Substitutions in a nanobody designed against an AbiEi antitoxin domain protein

An arginine in a loop of the target is the most distinctive residue of this site: in the starting model, the nanobody's CDR3 meets it with both backbone hydrogen bonds and a salt bridge. The target is an AbiEi antitoxin C-terminal domain-containing protein from Gemmatimonadota. All structures and binding outcomes described here are computed predictions, with no affinity measurements behind them.

Target sequence: MARSIPPSLAALVEHLELERKPTVTLEEISRIAEEQGLKTPGRIVAHRLARLGWLLRTPVRGAWEFAPADRAGAIPDADPLLPLKALLSASREDLPAALALGSALWIQDLAERSPDRGEVALPYGIPIPPALRREYRVLRHTAHLDPAHVGGLPVQRPATVLVHLATRPTAVRSWSSVLDCLEALTQLSSYDEIATELRGRPKSVHVRLAYLTSGVEPELSSRLGIEPAGKVWFGPRRTLRRHDSTWNVADTVLPYHPSEVRRRP

Starting nanobody sequence: ELQLVESGGGLVQAGGSLTVSCAASGRTLFFLIMGWSRQAPGKERELVAVIRGRGRTSYADTVKGRFTISRDNAKNTLYLQMNSLKPEDTAMYYCAAARNYDDDSDYWGQGTQVTVSG

Folding the sequences together gives this model.
């Protein structure tokens, strides 16, 4: 994760870094902006810094955590999301891309480690821009929910991530990491959102979701009316890691049975 | 929907300790950004402490080293342990929660009064 510094705001950011305060308020930002002769209102300055990742949202309006470069990992000399931001700004047809799967989990503060390469979902039928393909791992997925926005970037909602996982288990590079996030994904998704994402998808996707969430949300299948069907593959058709008799799922990818992923007491 | 109810406030002597609690009800949302703020009479509300979904914490300079934010998942409860209390800590203390979405709403409780005398 990297952040840019707008030239007009560089002195303000430097001031905040030198003060070494872990939190900043709108009043402080407004005061510093006034002292530096900036004409931009403090709330607009704060909004810009938050979109650029220098200020982290807190549950208190007008107050942020100040996030210096070392919180984002190594010293950032470029924003790794700049190519996506540039592509979205240049698109005259509102390219319907969204950060997906592990990248969506990470940017929403649900996963600790960023993926090695950012994942971006793009619906079927939309040509993949060469710049996007060069910089990101592009996944074909058509969501039914509108994306959330984090720092101005479109991001798959938790329900969209859940259904995407069930739609294409082979898209996941680290299932152990995703399994660690299943509780958060189910807690942050309403049944209506999950139903919306499932609508119109094959029964095999519904069954995979029921299987995947059987530990963290065992009531999900009954609440959504999901029933076992014929044999369903979870992953590529090869040597099984296990067969689940409840859902008739042939699982070739998960490191352990998803019923072992439980809600915290 | 998510509801937050604070408790544990009261009157305490300077130098003393107090723990305030925030019980969450409705859906269990341990992965939200959660925190405490306070508002003293005639002053603006200020952030006191934050705990994020993976347990990382941060504190305002005015309370760092004296206050500890924590969460008990089994009880679905957020805590603020306040030590070495000063009269300046007198305020209404509010529990709050939010998702990290640009346009999402915050959730907060009604507050619990902490009064530090001496």
């Amino acid at each position: 994760m990297a952040r840019s510094i707008p030239p007009s705001l560089a002195a303000l950011v430097e001031h905040l870094e030198l003060e070494r305060k872990p939190t900043v308020t709108l009043e402080e930002i407004s005061r510093i902006a006034e002292e530096q002769g900036l004409k931009t209102p403090g709330r607009i300055v704060a909004h810009r810094l938050a979109r650029l990742g220098w200020l982290l949202r807190t549950p208190v309006r007008g107050a942020w955590e100040f996030a210096p470069a070392d919180r984002a990992g190594a010293i950032p000399d470029a924003d790794p999301l700049l190519p996506l931001k540039a592509l979205l700004s240049a698109s005259r047809e509102d390219l319907p891309a969204a950060l997906a799967l592990g990248s969506a989990l990470w940017i929403q503060d649900l996963a600790e480690r960023s993926p090695d390469r950012g994942e971006v979902a793009l619906p079927y039928g939309i040509p993949i821009p060469p710049a996007l393909r060069r910089e990101y791992r592009v996944l074909r997925h058509t969501a039914h929910l509108d994306p959330a926005h984090v720092g101005g970037l479109p991001v798959q909602r938790p329900a969209t991530v859940l259904v995407h996982l069930a739609t294409r288990p082979t898209a996941v590079r680290s299932w152990s990491s995703v399994l660690d996030c299943l509780e958060a994904l189910t807690q942050l998704s309403s049944y209506d959102e999950i139903a919306t994402e499932l609508r119109g998808r094959p029964k095999s996707v519904h069954v995979r979701l029921a299987y995947l969430t059987s530990g963290v949300e065992p009531e999900l299948s009954s609440r959504l009316g999901i029933e076992p069907a014929g044999k369903v593959w979870f992953g590529p058709r090869r040597t099984l890691r296990r067969h689940d008799s409840t859902w008739n799922v042939a699982d070739t990818v998960l490191p352990y049975h998803p019923s072992e992923v439980r809600r915290r007491p | 929907e998510l509801q937050l109810v604070e408790s544990g406030g009261g009157l305490v002597q300077a130098g003393g300790s107090l723990t305030v609690s925030c019980a969450a009800s409705g859906r269990t949302l341990f992965f939200l950004i959660m925190g405490w703020s306070r508002q003293a009479p005639g002053k603006e509300r200020e952030l006191v402490a934050v705990i994020r979904g993976r347990g990382r914490t941060s504190y305002a300079d005015t309370v760092k080293g004296r206050f500890t934010i924590s969460r008990d998942n089994a009880k679905n409860t957020l805590y603020l342990q306040m030590n070495s209390l000063k009269p300046e800590d007198t305020a209404m203390y509010y529990c709050a929660a939010a998702r990290n979405y640009d346009d999402d709403s915050d959730y907060w409780g009604q507050g619990t009064q902490v009064t530090v005398s001496g």

Residues are numbered sequentially along each chain, without an antibody numbering scheme, which makes the target's arginine R57. Beside it, target T58, P59 and V60 lie against a binder surface that includes I33, L47, V50, A96 and A98. Binder R52 and R56 in CDR2 pair with target E65, while CDR1 rests on the target helix bearing E183 and Q187. Each candidate is made from, and compared with, the best design up to that point, called the parent.

The first candidate carries G53Q in CDR2 and is predicted to improve binding. The glycine only grazes target D109. Glutamine lies against target D109 and L110 and forms a hydrogen bond to the backbone of Q108. The gain plausibly comes from placing a polar side chain where there was none, within reach of an exposed stretch of target backbone. This candidate becomes the parent.

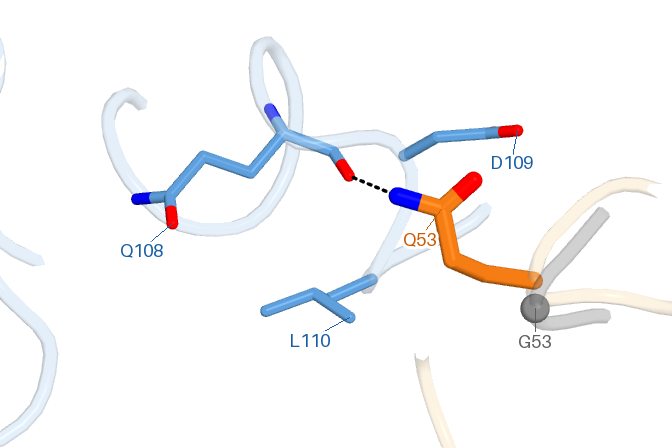
Binder substitution G53Q is shown with target Q108, D109 and L110, with the old side chain in gray, the new one in orange and the target residues in blue. Each close-up shows one of several predicted models, with close polar atoms joined by dashes; some don't hold up in repeat predictions, and the text doesn't count them.

Pairing F30N in CDR1 with R54N in CDR2 leaves predicted affinity about the same. Binder F30 rests against target R264, whereas N30 only skims E183 and Q187. Binder R54 contacts target D109 and E112, with a salt bridge to D109, and N54 finds no lasting partner. Meanwhile binder N100 gives up its packing against target Q108 and gains a hydrogen bond to D109. That bond may offset some of the losses, but the effects of the two substitutions cannot be separated. Neither is kept.

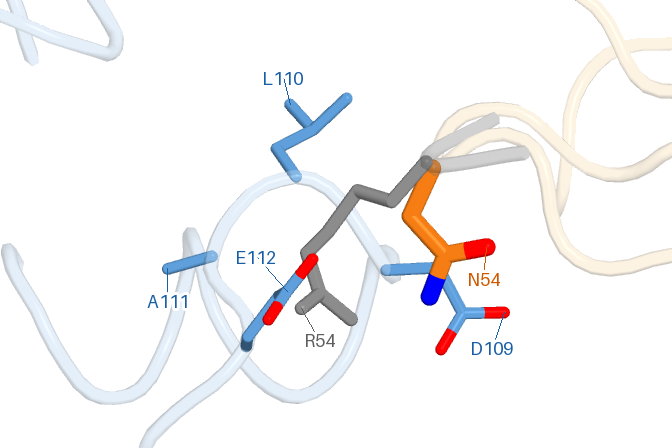
Binder substitution R54N is shown beside target D109, L110, A111 and E112.

N100T, in CDR3, is expected to make little difference to binding. The parent's asparagine lies against target Q108 and V150 and hydrogen bonds to the Q108 backbone. Threonine retains only the packing against Q108. That this costs so little suggests the asparagine's hydrogen bond contributes little overall, perhaps because water can satisfy the same groups when the proteins are apart. The parent is unchanged.

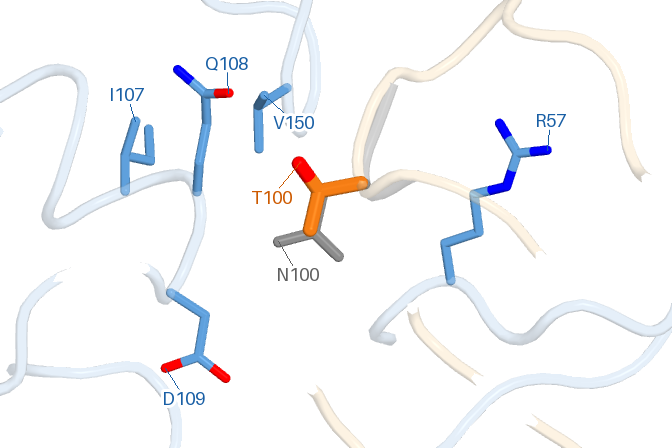
Binder substitution N100T is shown among target R57, I107, Q108, D109 and V150.

With D103L, also in CDR3, predicted affinity decreases. The aspartate makes only marginal contact with target R57, and the leucine variant cannot be placed reliably on the target, so direct contacts do not explain the result. An aspartate might favor the shape of the loop, or suit the nearby positive charge better than a hydrophobic residue does, but both ideas are conjecture. D103 stays.

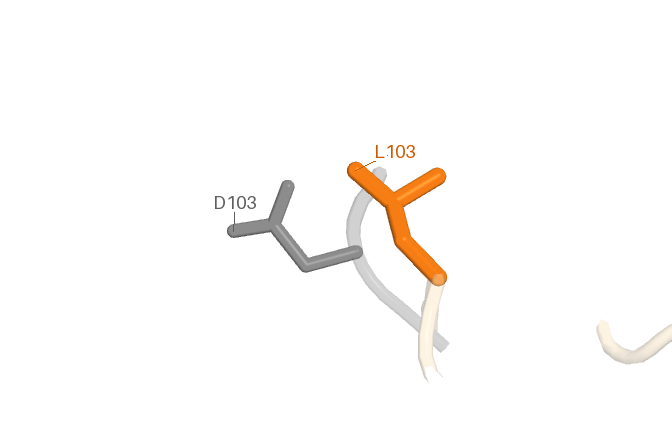
Binder substitution D103L is shown with no target residue near enough to be drawn.

The combination of G35D in CDR1, R54M in CDR2 and A96V in CDR3 is predicted to impair binding severely. In the parent, binder A96 sits against target P59, G35 lightly touches the same proline, and R54 forms its salt bridge with target D109. The variant has no dependable modelled pose. Methionine cannot keep the salt bridge, although the candidate containing R54N lost it without evident cost. Crowding around P59 or burial of the new aspartate is therefore a reasonable suspicion, though neither is tested alone. All three substitutions are dropped.

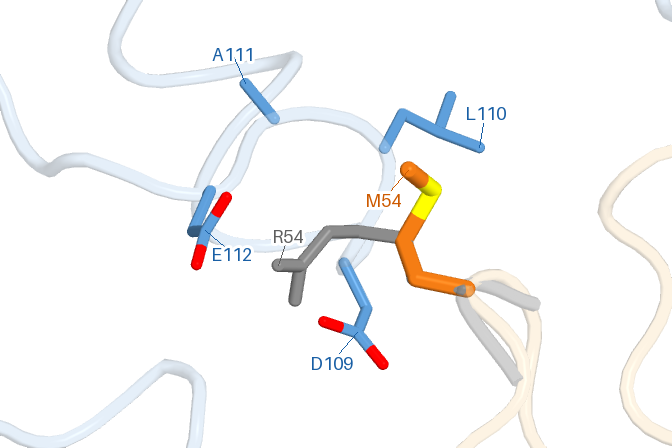
Binder substitution R54M, with the variant laid onto the parent's pose, is shown near target D109, L110, A111 and E112.

Y59L in CDR2 has no appreciable effect on predicted binding. Tyrosine and leucine alike only brush target P22 and T23, and the added contact between binder R54 and target A111 brings no evident benefit. This position seems to lie at the rim of the interface, where either side chain will do. The parent keeps its tyrosine.

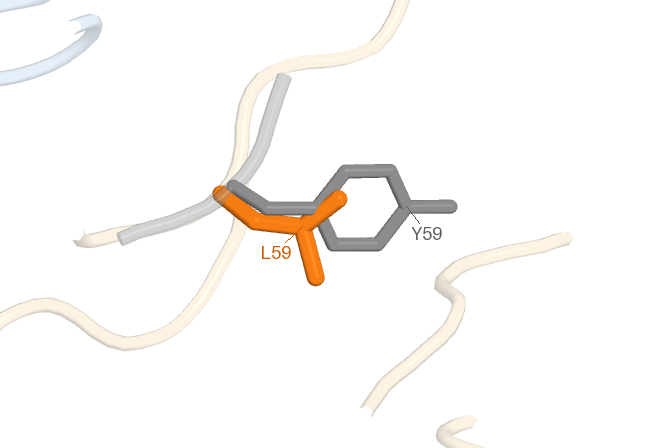
Binder substitution Y59L is shown alone, as no target residue is close enough to be drawn.

Together, Q53P in CDR2 and N100I and D106S in CDR3 are expected to help binding. Binder P53 still touches target D109 but loses the glutamine's hydrogen bond to Q108 and its contact with L110. Binder I100 lies against target Q108 and V150, as the asparagine did, without the hydrogen bond. At binder position 106, salt bridges to target R57 and R61 give way to hydrogen bonds with R57 and the P59 backbone, along with packing against P59. A nonpolar isoleucine may suit the valine better, and a small serine may fit more closely beside the proline, but the gain belongs to the set and could conceal a cost from any member. All three pass into the new parent.

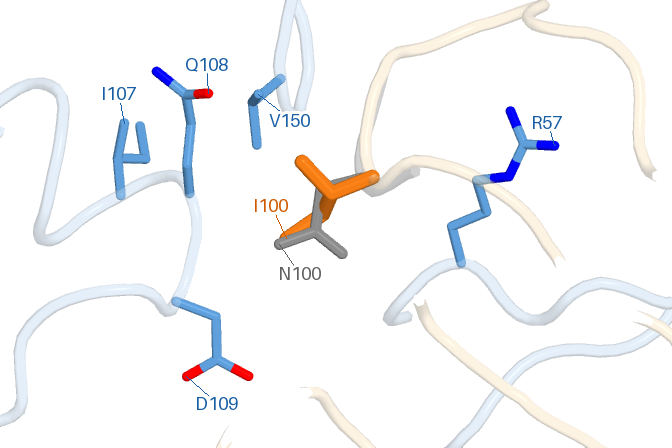
Binder substitution N100I is shown with target R57, I107, Q108, D109 and V150.

Predicted affinity decreases sharply with Y101R in CDR3. The tyrosine lies against target Q108, A148 and V150 and hydrogen bonds to Q108, while its backbone bonds to R57. No trustworthy placement emerges for the arginine variant. The likely difficulty is that a flexible, charged chain replaces a flat ring on a partly nonpolar surface, and the nearby target R157 may add repulsion. Y101 is retained.

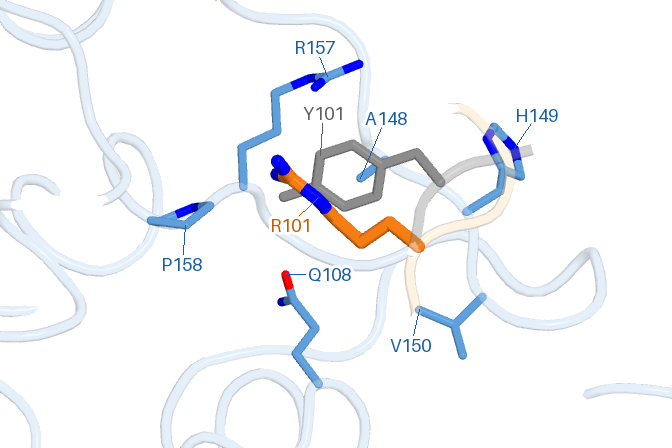
Binder substitution Y101R is shown against target Q108, A148, H149, V150, R157 and P158.

A candidate bearing F31L in CDR1 and R56S in CDR2 is expected to hurt binding greatly. In the parent, binder F31 spreads across E183, A184, Q187 and L188 of the target helix, and binder R56 forms a salt bridge with target E65. The variant's position on the target is too uncertain to assign new contacts. Leucine offers less surface than phenylalanine, and serine has neither the reach nor the charge of arginine, so either change or both could be responsible. Neither goes forward.

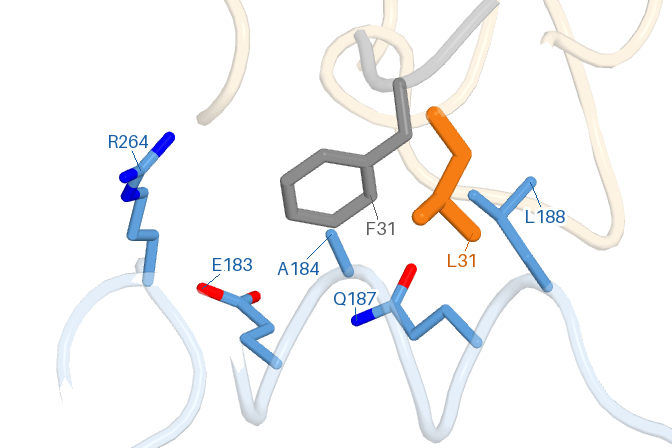
Binder substitution F31L, with the variant laid onto the parent's pose, is shown with target E183, A184, Q187, L188 and R264.

The single CDR3 substitution D102V is predicted to impair binding by a large margin. The aspartate pairs backbone to backbone with target H149, rests against H149 and V150, and hydrogen bonds to the backbone of G151 and G152. With valine, the model does not settle on a reliable complex. A short carboxylate is well suited to accepting hydrogen bonds from the backbone of a glycine-rich turn, and valine's inability to do so probably accounts for much of the loss. The parent stands.

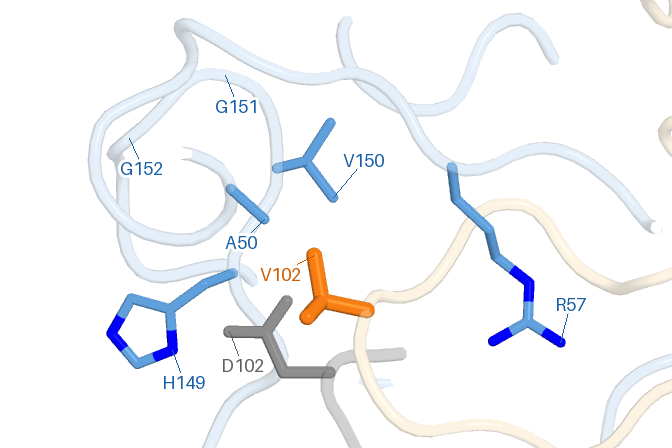
Binder substitution D102V is shown with target A50, R57, H149, V150, G151 and G152.

When D102H, S105Q and S106F are made together in CDR3, predicted affinity decreases steeply. Binder H102 has a backbone hydrogen bond to target R57 but none of the aspartate's contacts with H149 through G152. Binder Q105, like the serine before it, hardly reaches R57. Binder F106 covers target R57, P59, V60 and R61 but forfeits the serine's hydrogen bonds. Contacts shift elsewhere too: binder I33, V50 and D61 pick up target R57, P59 and P22, respectively, while binder F31 loses Q187 and I100 loses V150. The pattern suggests that the nanobody tilts away from the glycine-rich turn. This agrees with the result for D102V, although the bulky F106 may share the blame. The candidate is set aside.

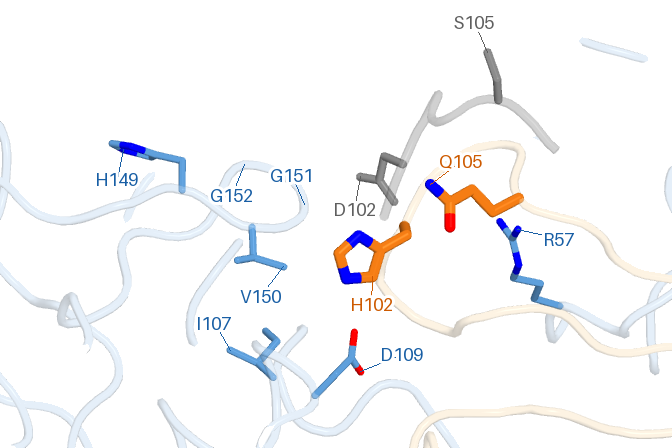
Binder substitutions D102H and S105Q are shown with target R57, I107, D109 and H149 through G152.

F30K in CDR1, combined with P53Q in CDR2, is predicted to improve binding substantially. The parent's F30 leans on target E183 and R264. Lysine keeps the contact with E183, adds a salt bridge to it and hydrogen bonds to the R264 backbone. At binder position 53, the proline's contact with target D109 is exchanged for the glutamine's hydrogen bond to the Q108 backbone. Both changes supply polar partners to polar target groups, which may explain the size of the gain, though their shares are unknown. This candidate becomes the parent.

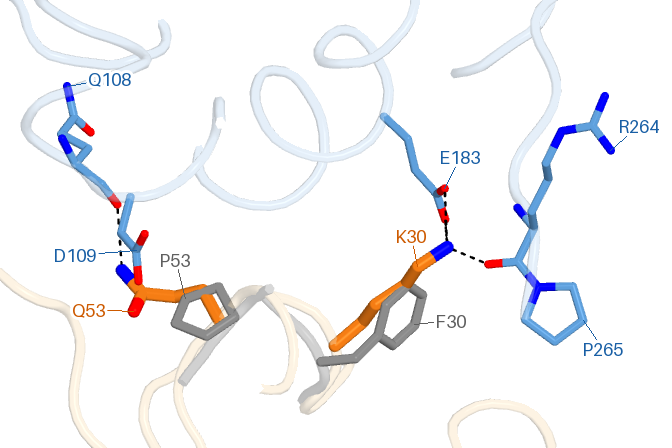
Binder substitutions F30K and P53Q are shown with target Q108, D109, E183, R264 and P265.

R54Y in CDR2 is expected to hurt binding. In this parent the arginine runs along target D109, L110, A111 and E112 and forms salt bridges with D109 and E112. Tyrosine covers the same residues and hydrogen bonds to the backbone of L110, A111 and E112, but carries no charge. Charge pairing thus seems to serve this acidic loop better here. The preference may depend on context, since R54N was tolerated alongside F30N in an earlier parent whose arginine had no salt bridge to E112. R54 remains.

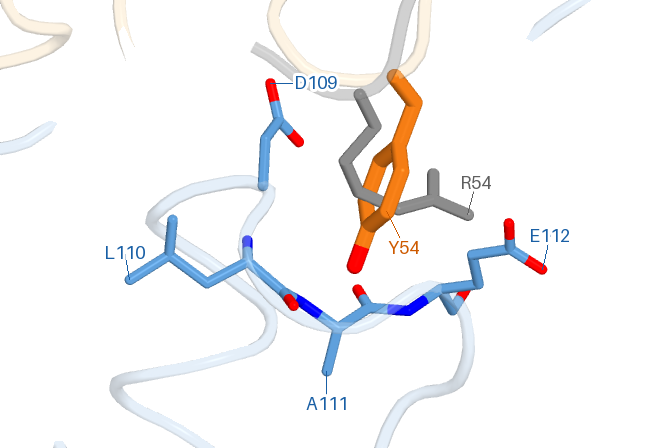
Binder substitution R54Y is shown along target D109, L110, A111 and E112.

The CDR3 substitution Y101N decreases predicted affinity. Asparagine preserves a hydrogen bond to target Q108 and contact with Q108 and A148, but the contact with V150 and the backbone bond to R57 disappear. Binder R99 no longer sits close to the like charge of target R157, yet any relief is insufficient. Taken with Y101R, the result suggests that this position needs the broad surface of the ring as well as a hydrogen bonding group. The tyrosine is kept.

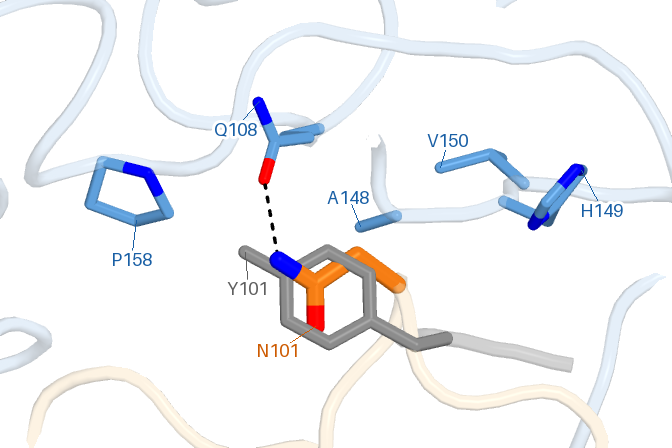
Binder substitution Y101N is shown with target Q108, A148, H149, V150 and P158.

Introducing T28K and K30I in CDR1 with Q53P in CDR2 is predicted to impair binding severely. Binder K28 keeps the threonine's contact with target Q187 and takes over the salt bridge to E183 and the hydrogen bond to the R264 backbone. Binder I30 is left with only a faint contact to R264, and P53 loses the bond to target Q108 and scarcely meets D109. Similar contacts made from another position may be worth less, or the loss of the glutamine may weigh heavily. Proline at 53 also appeared in an earlier favorable combination, so it cannot simply be assigned the blame. None of these substitutions is adopted.

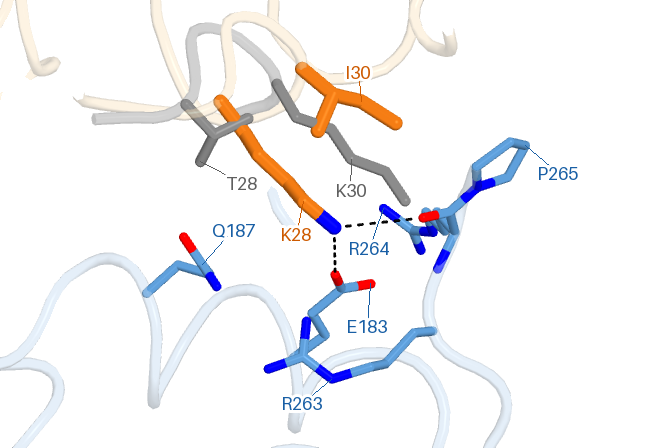
Binder substitutions T28K and K30I are shown with target E183, Q187, R263, R264 and P265.

The best design overall is the candidate produced by F30K and P53Q. It differs from the start by F30K, G53Q, N100I and D106S, its predicted binding is far better, and its interface is modelled with confidence.

Final nanobody sequence: ELQLVESGGGLVQAGGSLTVSCAASGRTLKFLIMGWSRQAPGKERELVAVIRQRGRTSYADTVKGRFTISRDNAKNTLYLQMNSLKPEDTAMYYCAAARIYDDDSSYWGQGTQVTVSG

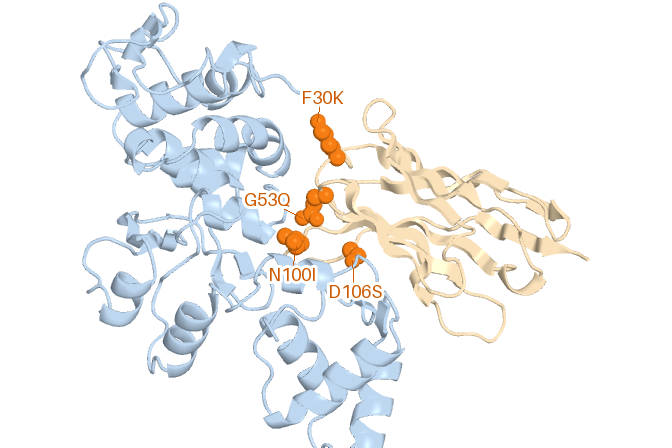
The whole final complex is shown with the target in pale blue, the binder in pale orange and the side chains that differ from the start as orange spheres.

For this target, the predictions favor a CDR3 whose backbone engages target R57, with tyrosine at binder position 101 to cover Q108, A148 and V150, and aspartate at 102 to bond with the turn at G151 and G152. Single substitutions support both choices, and also favor aspartate over leucine at 103, glutamine over glycine at 53, and arginine over tyrosine at 54, which faces the target's acidic D109 and E112. Support from combinations alone extends to lysine at 30 opposite target E183, isoleucine at 100 and a small polar serine at 106, and to keeping binder F31 on the target helix and binder R56 beside target E65. Binder position 59 tolerates leucine, and 100 tolerates threonine in place of asparagine. The predictions argue against removing the ring at 101, putting hydrophobic residues in place of the aspartates at 102 and 103 and, less certainly, moving the CDR1 lysine or adding bulk or charge around target P59.